The target is the acyl-coenzyme A thioesterase THEM4 from Actinomycetota, or possibly one domain of it: MNIIQPMDKESLHAARKLRRSFHALARKVLNHNISLQKLDEITERLETIQNEIPDAELPKWWQPETGSGELRSSTYRNRSLYQGPYHLFSPDLDWKEHSGPNGEEGFKFHVTLSDLYEGPPLAVHGGYIAGLFDELLGAVQSLSKTGTGYTAKLEIKYRSLTPIDEELIFAGWILESSGRRITVRGQCSHGEKICSEATALFLKPNGK

The starting design is a 65-residue minibinder: RKETRTFRAGNATATVTREFDGDDVIVTVSFERDPDADDGDDGNDNFNAAMMAALSFAIYWYFKR

Predicted starting complex, target first:
């Protein structure tokens, strides 16, 4: 029995291609005048397509059937609202390793967000920015050699609007890790301008 | 010129701060759970509720005159 979507290169490429087509449809509905008749026709065609997909559901990333370690982590990432190729609402994130200002361990990603993610006029919705920071800083805290924790605090400073349809860089790094605490820092930039900054505190479980 | 509003749900707290730097508006949103509290069944739901309230208010404050 399959417990995850296919993760080979060909399958992930196909999933990203499908997501791109879905975004194009979503933007058509968002930005164009569509008759009631056309809305009904699109709905019927989508229902036909969904009925061709078997009803058997895969287990969730967090259920015991998915296991632990890298399989569990990759299942989470591949289905994430903020990056997963199998999540049709997610953007495409171009991840790279990153070093903080003083050589700290970290990650970054490049992303261009369309008006599907618009909040203020011509700007990325602040809530979606928060979600992208949560995704980034969660990945960054996993670089800690002392284990990982759950988000106890997330602070985001919105300094300026973050433009849609422009290349953005989200970069994050470990500030410190001691005891139960992992503190991480993040920045979202457009060119040389820092649009927003984040700090997260993760607390490891009190193990016995 | 620094204004703060707090939203609470159970042991989760969200704080929105608005400040001005000349003509620029800077909004800070902070989400925090009490690490020593036990919310029982609804800890994650309270964290999410406080976060959504604070994010909604932050958007409002960014554009308020």
């Amino acid at each position: 029995m399959n417990i995850i979507q296919p993760m080979d290169k060909e399958s992930l490429h196909a999933a990203r291609k499908l997501r791109r087509s879905f975004h194009a449809l979503a933007r058509k509905v968002l930005n164009h005048n569509i008759s009631l008749q056309k809305l009904d026709e699109i709905t019927e065609r989508l229902e036909t397509i969904q009925n061709e997909i078997p009803d058997a559901e895969l287990p969730k990333w967090w259920q015991p059937e998915t296991g632990s370690g890298e399989l569990r982590s990759s299942t989470y990432r591949n289905r994430s609202l903020y990056q997963g190729p199998y999540h049709l609402f997610s953007p495409d994130l171009d991840w790279k390793e990153h070093s903080g200002p003083n050589g700290e361990e970290g990650f970054k990603f490049h992303v261009t967000l369309s008006d599907l993610y618009e909040g203020p006029p011509l700007a990325v919705h602040g809530g979606y920015i928060a979600g992208l920071f949560d995704e980034l800083l969660g990945a960054v805290q996993s670089l800690s050699k002392t284990g990982t924790g759950y988000t106890a605090k997330l602070e985001i400073k919105y300094r300026s609007l973050t433009p849609i349809d422009e290349e953005l860089i989200f970069a994050g790094w470990i500030l410190e890790s001691s005891g139960r605490r992992i503190t991480v820092r993040g920045q979202c930039s457009h060119g040389e301008k820092i649009c927003s900054e984040a700090t997260a505190l993760f607390l490891k479980p009190n193990g016995k | 010129r620094k204004e703060t509003r707090t939203f609470r749900a159970g042991n989760a707290t969200a704080t929105v701060t608005r400040e001005f730097d000349g003509d620029d508006v800077i909004v800070t949103v902070s989400f925090e759970r009490d690490p020593d509290a036990d919310d029982g069944d609804d800890g994650n739901d309270n964290f999410n509720a406080a976060m959504m309230a604070a994010l909604s208010f932050a958007i409002y404050w960014y554009f308020k005159r």

The site combines an exposed β-strand edge, running from target Y150 to Y158, with a neighbouring surface of loops and the start of a helix. The binder's third strand pairs with that edge, its V27, V29, F31 and R33 making backbone hydrogen bonds to target Y158, I156, L154 and A152, respectively. The binder's helix lies alongside, reaching target G127 and A130 and the loop residues P120, H125 and L161. All structures and effects on binding described here are computed rather than measured, and they may be mistaken.

The first variant makes two edits to the starting design, V27→L and Y62→F. Binder V27 pairs with target Y158 through its backbone, while Y62, on the binder's helix, rests against target L161. By the model, the variant is about as likely to bind as before, and the starting design remains the parent sequence. L27 keeps the backbone bond and adds packing against Y158, F62 still meets L161, and binder T28 loses touch with target K157. Both edits are conservative, and their small effects may offset each other.

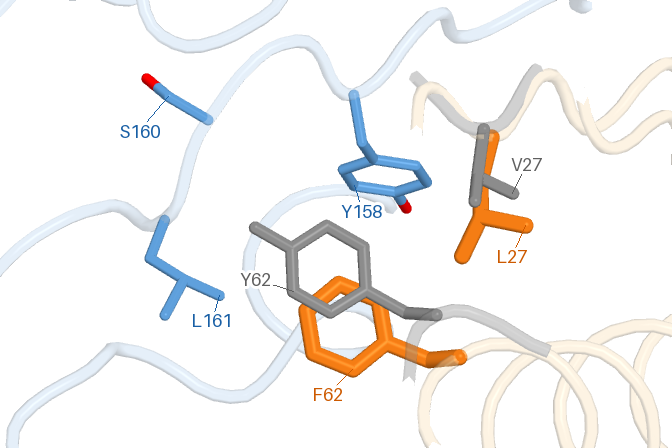
V27→L and Y62→F beside target Y158, S160 and L161, with old side chains in gray, new ones in orange and target residues in blue. These views use one predicted model apiece and draw its polar contacts as dashes; the discussion ignores those that don't recur across predictions.

R5→K changes a residue in the binder's first strand that has no lasting contact with the target. Predicted binding is essentially unchanged, and the edit is not kept. The lysine also stays clear of the target, so exchanging one positive side chain for another here probably matters little to the interface.

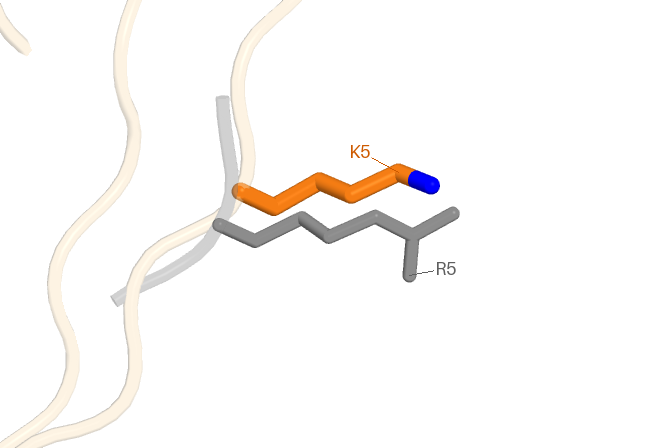
R5→K, with no target residue near enough to be drawn.

I59→V shortens a binder helix residue that leans on target H125. The modelled interface neither improves nor deteriorates, so the parent sequence keeps isoleucine. Valine gives up H125 and only grazes target P120, which suggests that the isoleucine's contact with the histidine is worth little in this setting.

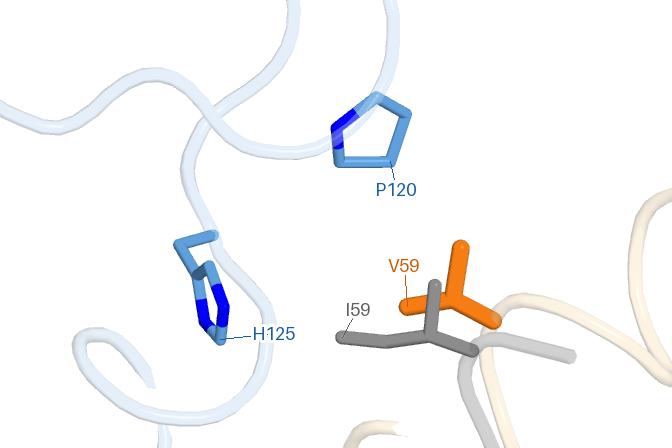
I59→V with target P120 and H125.

M52→F puts an aromatic ring on the binder's helix, at a position where methionine makes no consistent target contact. The edit is expected to leave affinity about where it is, and it is set aside. Phenylalanine finds no stable partner either, while binder T28 slips off target K157 and binder I59 off target H125. In this parent sequence, the ring apparently has nothing to settle against.

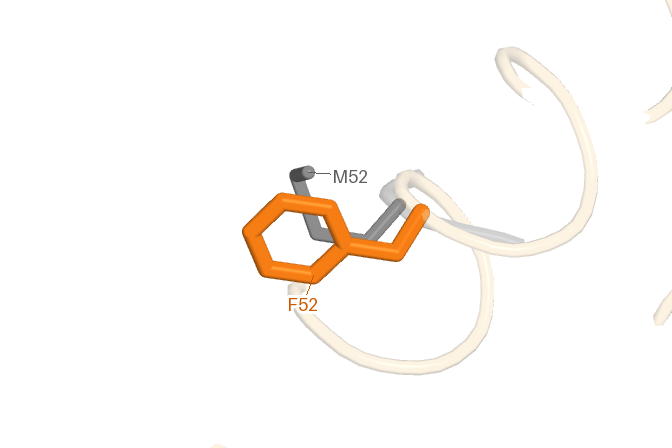
M52→F, with no target residue close enough to show.

R33→H alters the end of the binder's pairing strand, where arginine makes a backbone hydrogen bond with target A152. The model finds binding no more or less likely, and arginine stays. Histidine preserves that bond and adds another to the backbone of target T151. The addition may bring little because an exposed polar group can bond to water about as well.

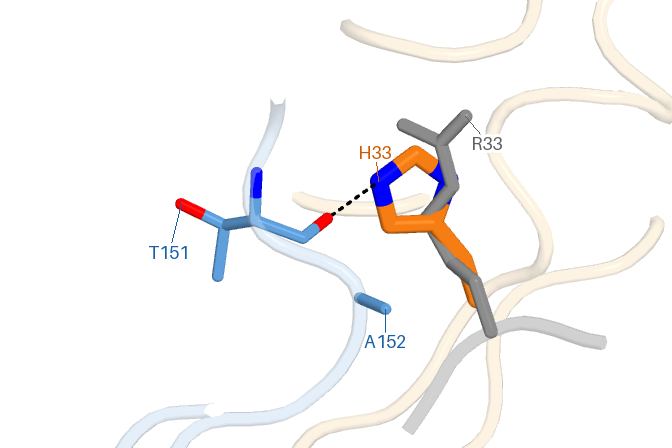
R33→H next to target T151 and A152.

N46→A replaces a binder helix residue that does not engage the target. Predicted affinity holds level, and the parent sequence is unchanged. Alanine makes no contact of its own, and binder L55 loses its packing on target G127. Alanine generally suits a helix better than asparagine does, but any such benefit does not show at this interface.

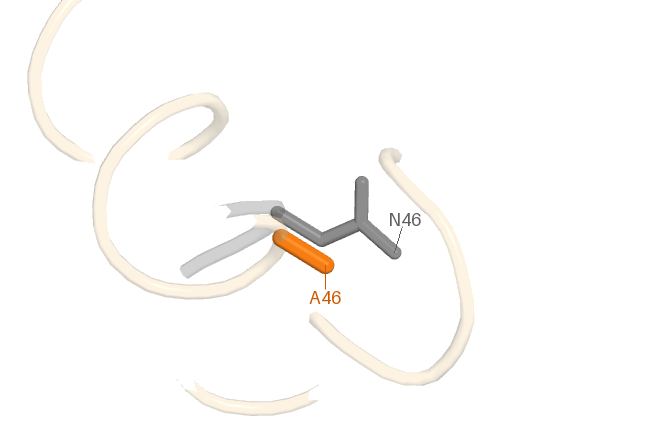
N46→A, with no target residue within drawing range.

F63→W enlarges the ring near the end of the binder's helix that sits against target P120. The modelled interface is about as good as before, and phenylalanine is retained. Tryptophan covers both P120 and P121 of the target, while binder T28 loses target K157. Aromatic faces pack well on proline, and this loop seems to accept a larger one without rewarding it.

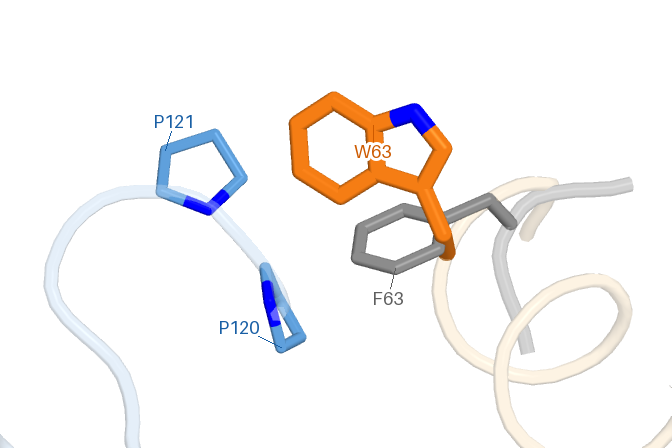
F63→W against target P120 and P121.

R1→H changes the binder's N-terminal residue, which has no persistent contact with the target. Expected affinity is much the same, and the edit is dropped. Histidine does not reach the target either. The contact between binder T28 and target K157 disappears again, and its loss after so many unrelated edits suggests that it is marginal.

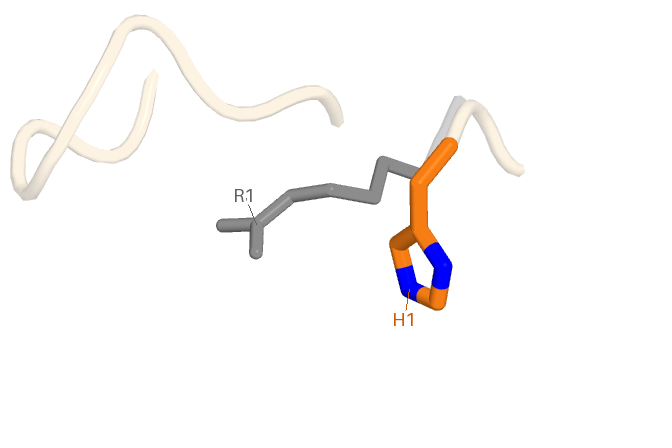
R1→H, with no target residue near enough to appear.

The next variant combines F31→T with I59→V. Binder F31 both pairs with the backbone of target L154 and packs against that residue, while binder I59 touches target H125. The variant is more likely to bind, by the model, and becomes the parent sequence with both edits. T31 keeps the backbone bond but not the packing, and V59 has no steady contact. The gains come elsewhere: binder R33 now lies against target Y150, and binder F47 against target T151 and K153, although binder L55 leaves target G127.

One plausible reading is that replacing a bulky ring with a small, strand-friendly threonine lets the helix bring F47 up to the target's strand. I59→V was neutral alone, but F31→T is never tried alone, so the gain belongs to the pair.

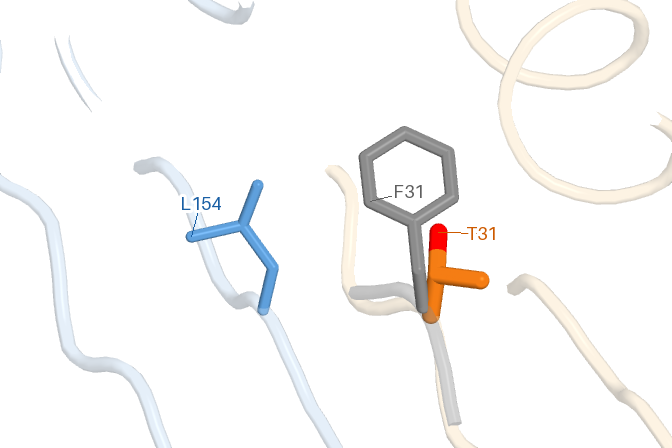
F31→T beside target L154.

E32→N changes a binder strand residue that lies against target K153. The edit is expected to reduce affinity, so glutamate stays. Asparagine still touches K153, but binder T28 loses target K157, binder Y62 loses a hydrogen bond to the backbone of target L161, and binder F63 comes away from target P121. Removing a negative charge beside a lysine may cost some attraction, although no salt bridge is modelled there. The local contacts do not explain the distant losses.

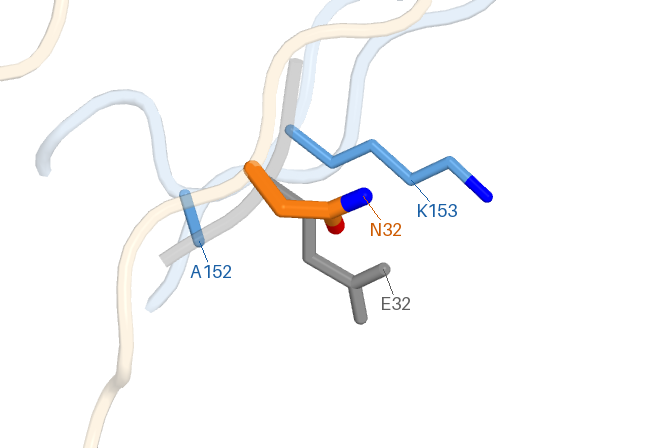
E32→N with target A152 and K153.

V29→M and R33→K are made together on the binder's pairing strand. V29 bonds to the backbone of target I156, and R33 bonds to that of target A152 while resting on target Y150. The modelled interface deteriorates, and neither edit is carried forward. Both backbone bonds survive, as does the Y150 contact, and M29 and K33 add packing on I156 and A152, respectively. Binder F47, V59 and Y62 also gain contacts, while binder L55 loses target Y158. More contact is therefore no guarantee of a better prediction. The longer methionine might disturb the helix near Y158, but the effects of the two edits cannot be separated.

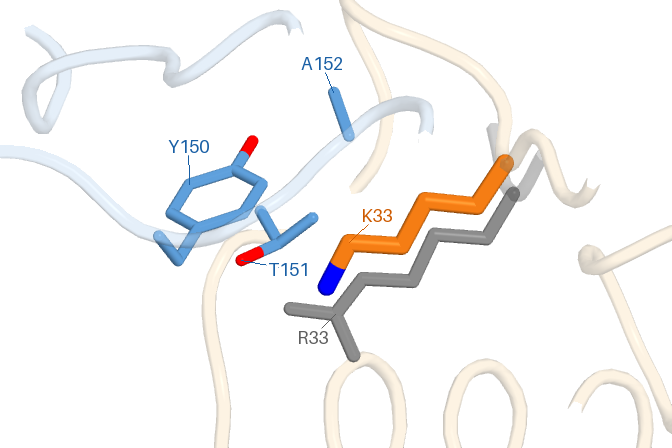
R33→K among target Y150, T151 and A152.

L55→N puts a polar amide on the binder's helix where leucine packs against target A130 and Y158. This is expected to enhance affinity, and the variant becomes the parent sequence. Asparagine keeps both contacts and adds a hydrogen bond to Y158. Nearby, binder M51 now meets target A130 and L154, and binder M52 reaches target G127. Binder T28 gives up target K157, and binder Y62 its bond to the backbone of target L161. The likely advantage is a compact side chain that gives the tyrosine a polar partner while letting this part of the helix sit closer.

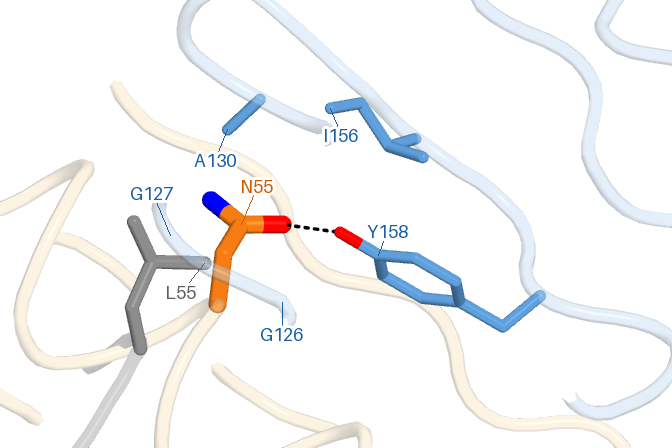
L55→N surrounded by target G126, G127, A130, I156 and Y158.

N55→Q adds a methylene to the binder amide that touches target A130 and hydrogen-bonds to target Y158. By the model, this variant is less likely to bind, and the parent sequence keeps asparagine. Glutamine still bonds to Y158, but packs on target G127 in place of A130, and binder M51 and M52 lose the contacts they had just gained. Added contacts from binder I26, T28 and Y62 do not make up the difference. The hydrogen bond alone thus seems insufficient: the longer side chain probably holds the preceding helical turn away from the target.

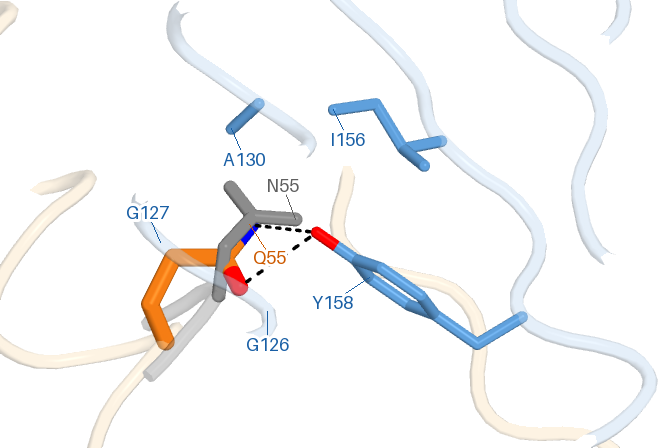
N55→Q surrounded by target G126, G127, A130, I156 and Y158.

M52→F is now made in a parent sequence whose methionine touches target G127. The modelled interface improves greatly, and the edit is kept. The ring lies against both H125 and G127 of the target, and binder S56 gains a hydrogen bond to H125. Binder V29 loses its packing on target Y158, and binder Y60 its hold on target G119. Glycine leaves the backbone exposed, offering a flat surface that suits an aromatic ring. The same edit was neutral in the starting design, so the intervening edits have probably brought position 52 close enough to use that surface.

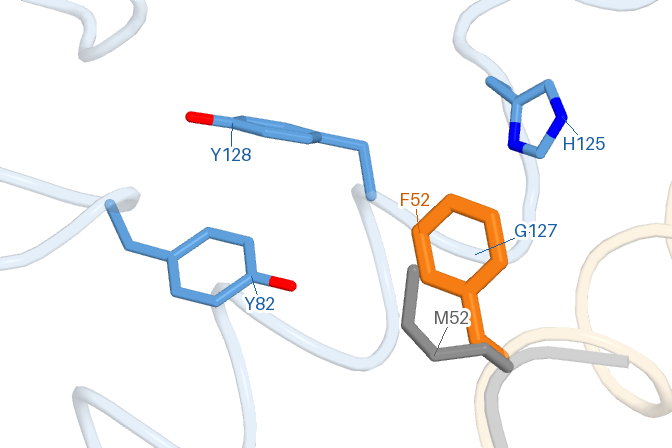
M52→F with target Y82, H125, G127 and Y128.

F63→L exchanges an aromatic side chain for a branched aliphatic one, where the binder's phenylalanine spans target P120, P121 and L161. The edit is expected to reduce affinity sharply and is rejected. Leucine still reaches P120 and L161 but misses P121, and the bond between binder S56 and target H125 is lost. Binder V29 regains target Y158 and binder R33 bonds to the backbone of target T151, without rescuing the prediction. Since tryptophan was tolerated in the starting design, a broad aromatic face is probably what seats this end of the helix on the prolines.

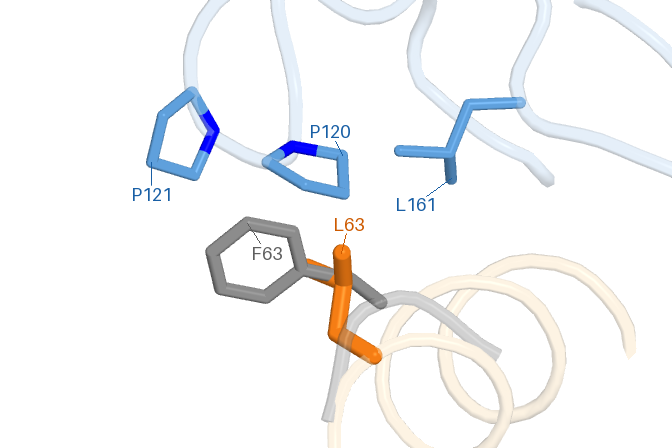
F63→L against target P120, P121 and L161.

The best design overall carries F31→T, M52→F, L55→N and I59→V. By the model it is far more likely to bind than the starting design, and its interface is predicted with confidence. Its sequence is: RKETRTFRAGNATATVTREFDGDDVIVTVSTERDPDADDGDDGNDNFNAAMFAANSFAVYWYFKR

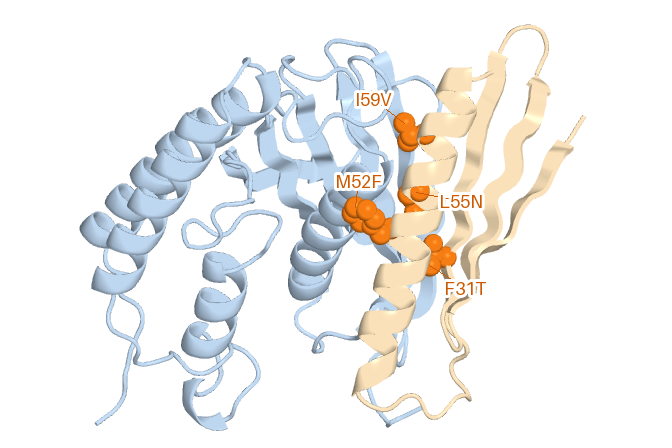
The whole final complex, with the target in pale blue, the binder in pale orange and the side chains that differ from the start as orange spheres.

The predictions favor a binder that pairs a strand with the target's edge and seats a helix closely beside it. Binder positions 27, 29, 31 and 33 supply the backbone bonds to target Y158, I156, L154 and A152. The preferred strand has a small threonine at 31, adopted together with valine at 59 on the helix, and glutamate at 32 beside target K153. Asparagine at 32 is disfavored, as is the combination of methionine at 29 and lysine at 33.

On the binder's helix, the predictions favor a short amide at 55 that bonds to target Y158, an aromatic ring at 52 over target H125 and G127, and another at 63 across target P120 and P121. Binder F47 and M51 add hydrophobic packing around target L154, S56 bonds to target H125, and Y62 lies along the target loop from R159 to L161. Lengthening 55 to glutamine and, above all, replacing the ring at 63 with leucine are the helix changes to avoid. Edits at positions that do not reach the target leave predicted binding unchanged, though position 52 shows that such an edit can be worth repeating once other changes bring it into contact.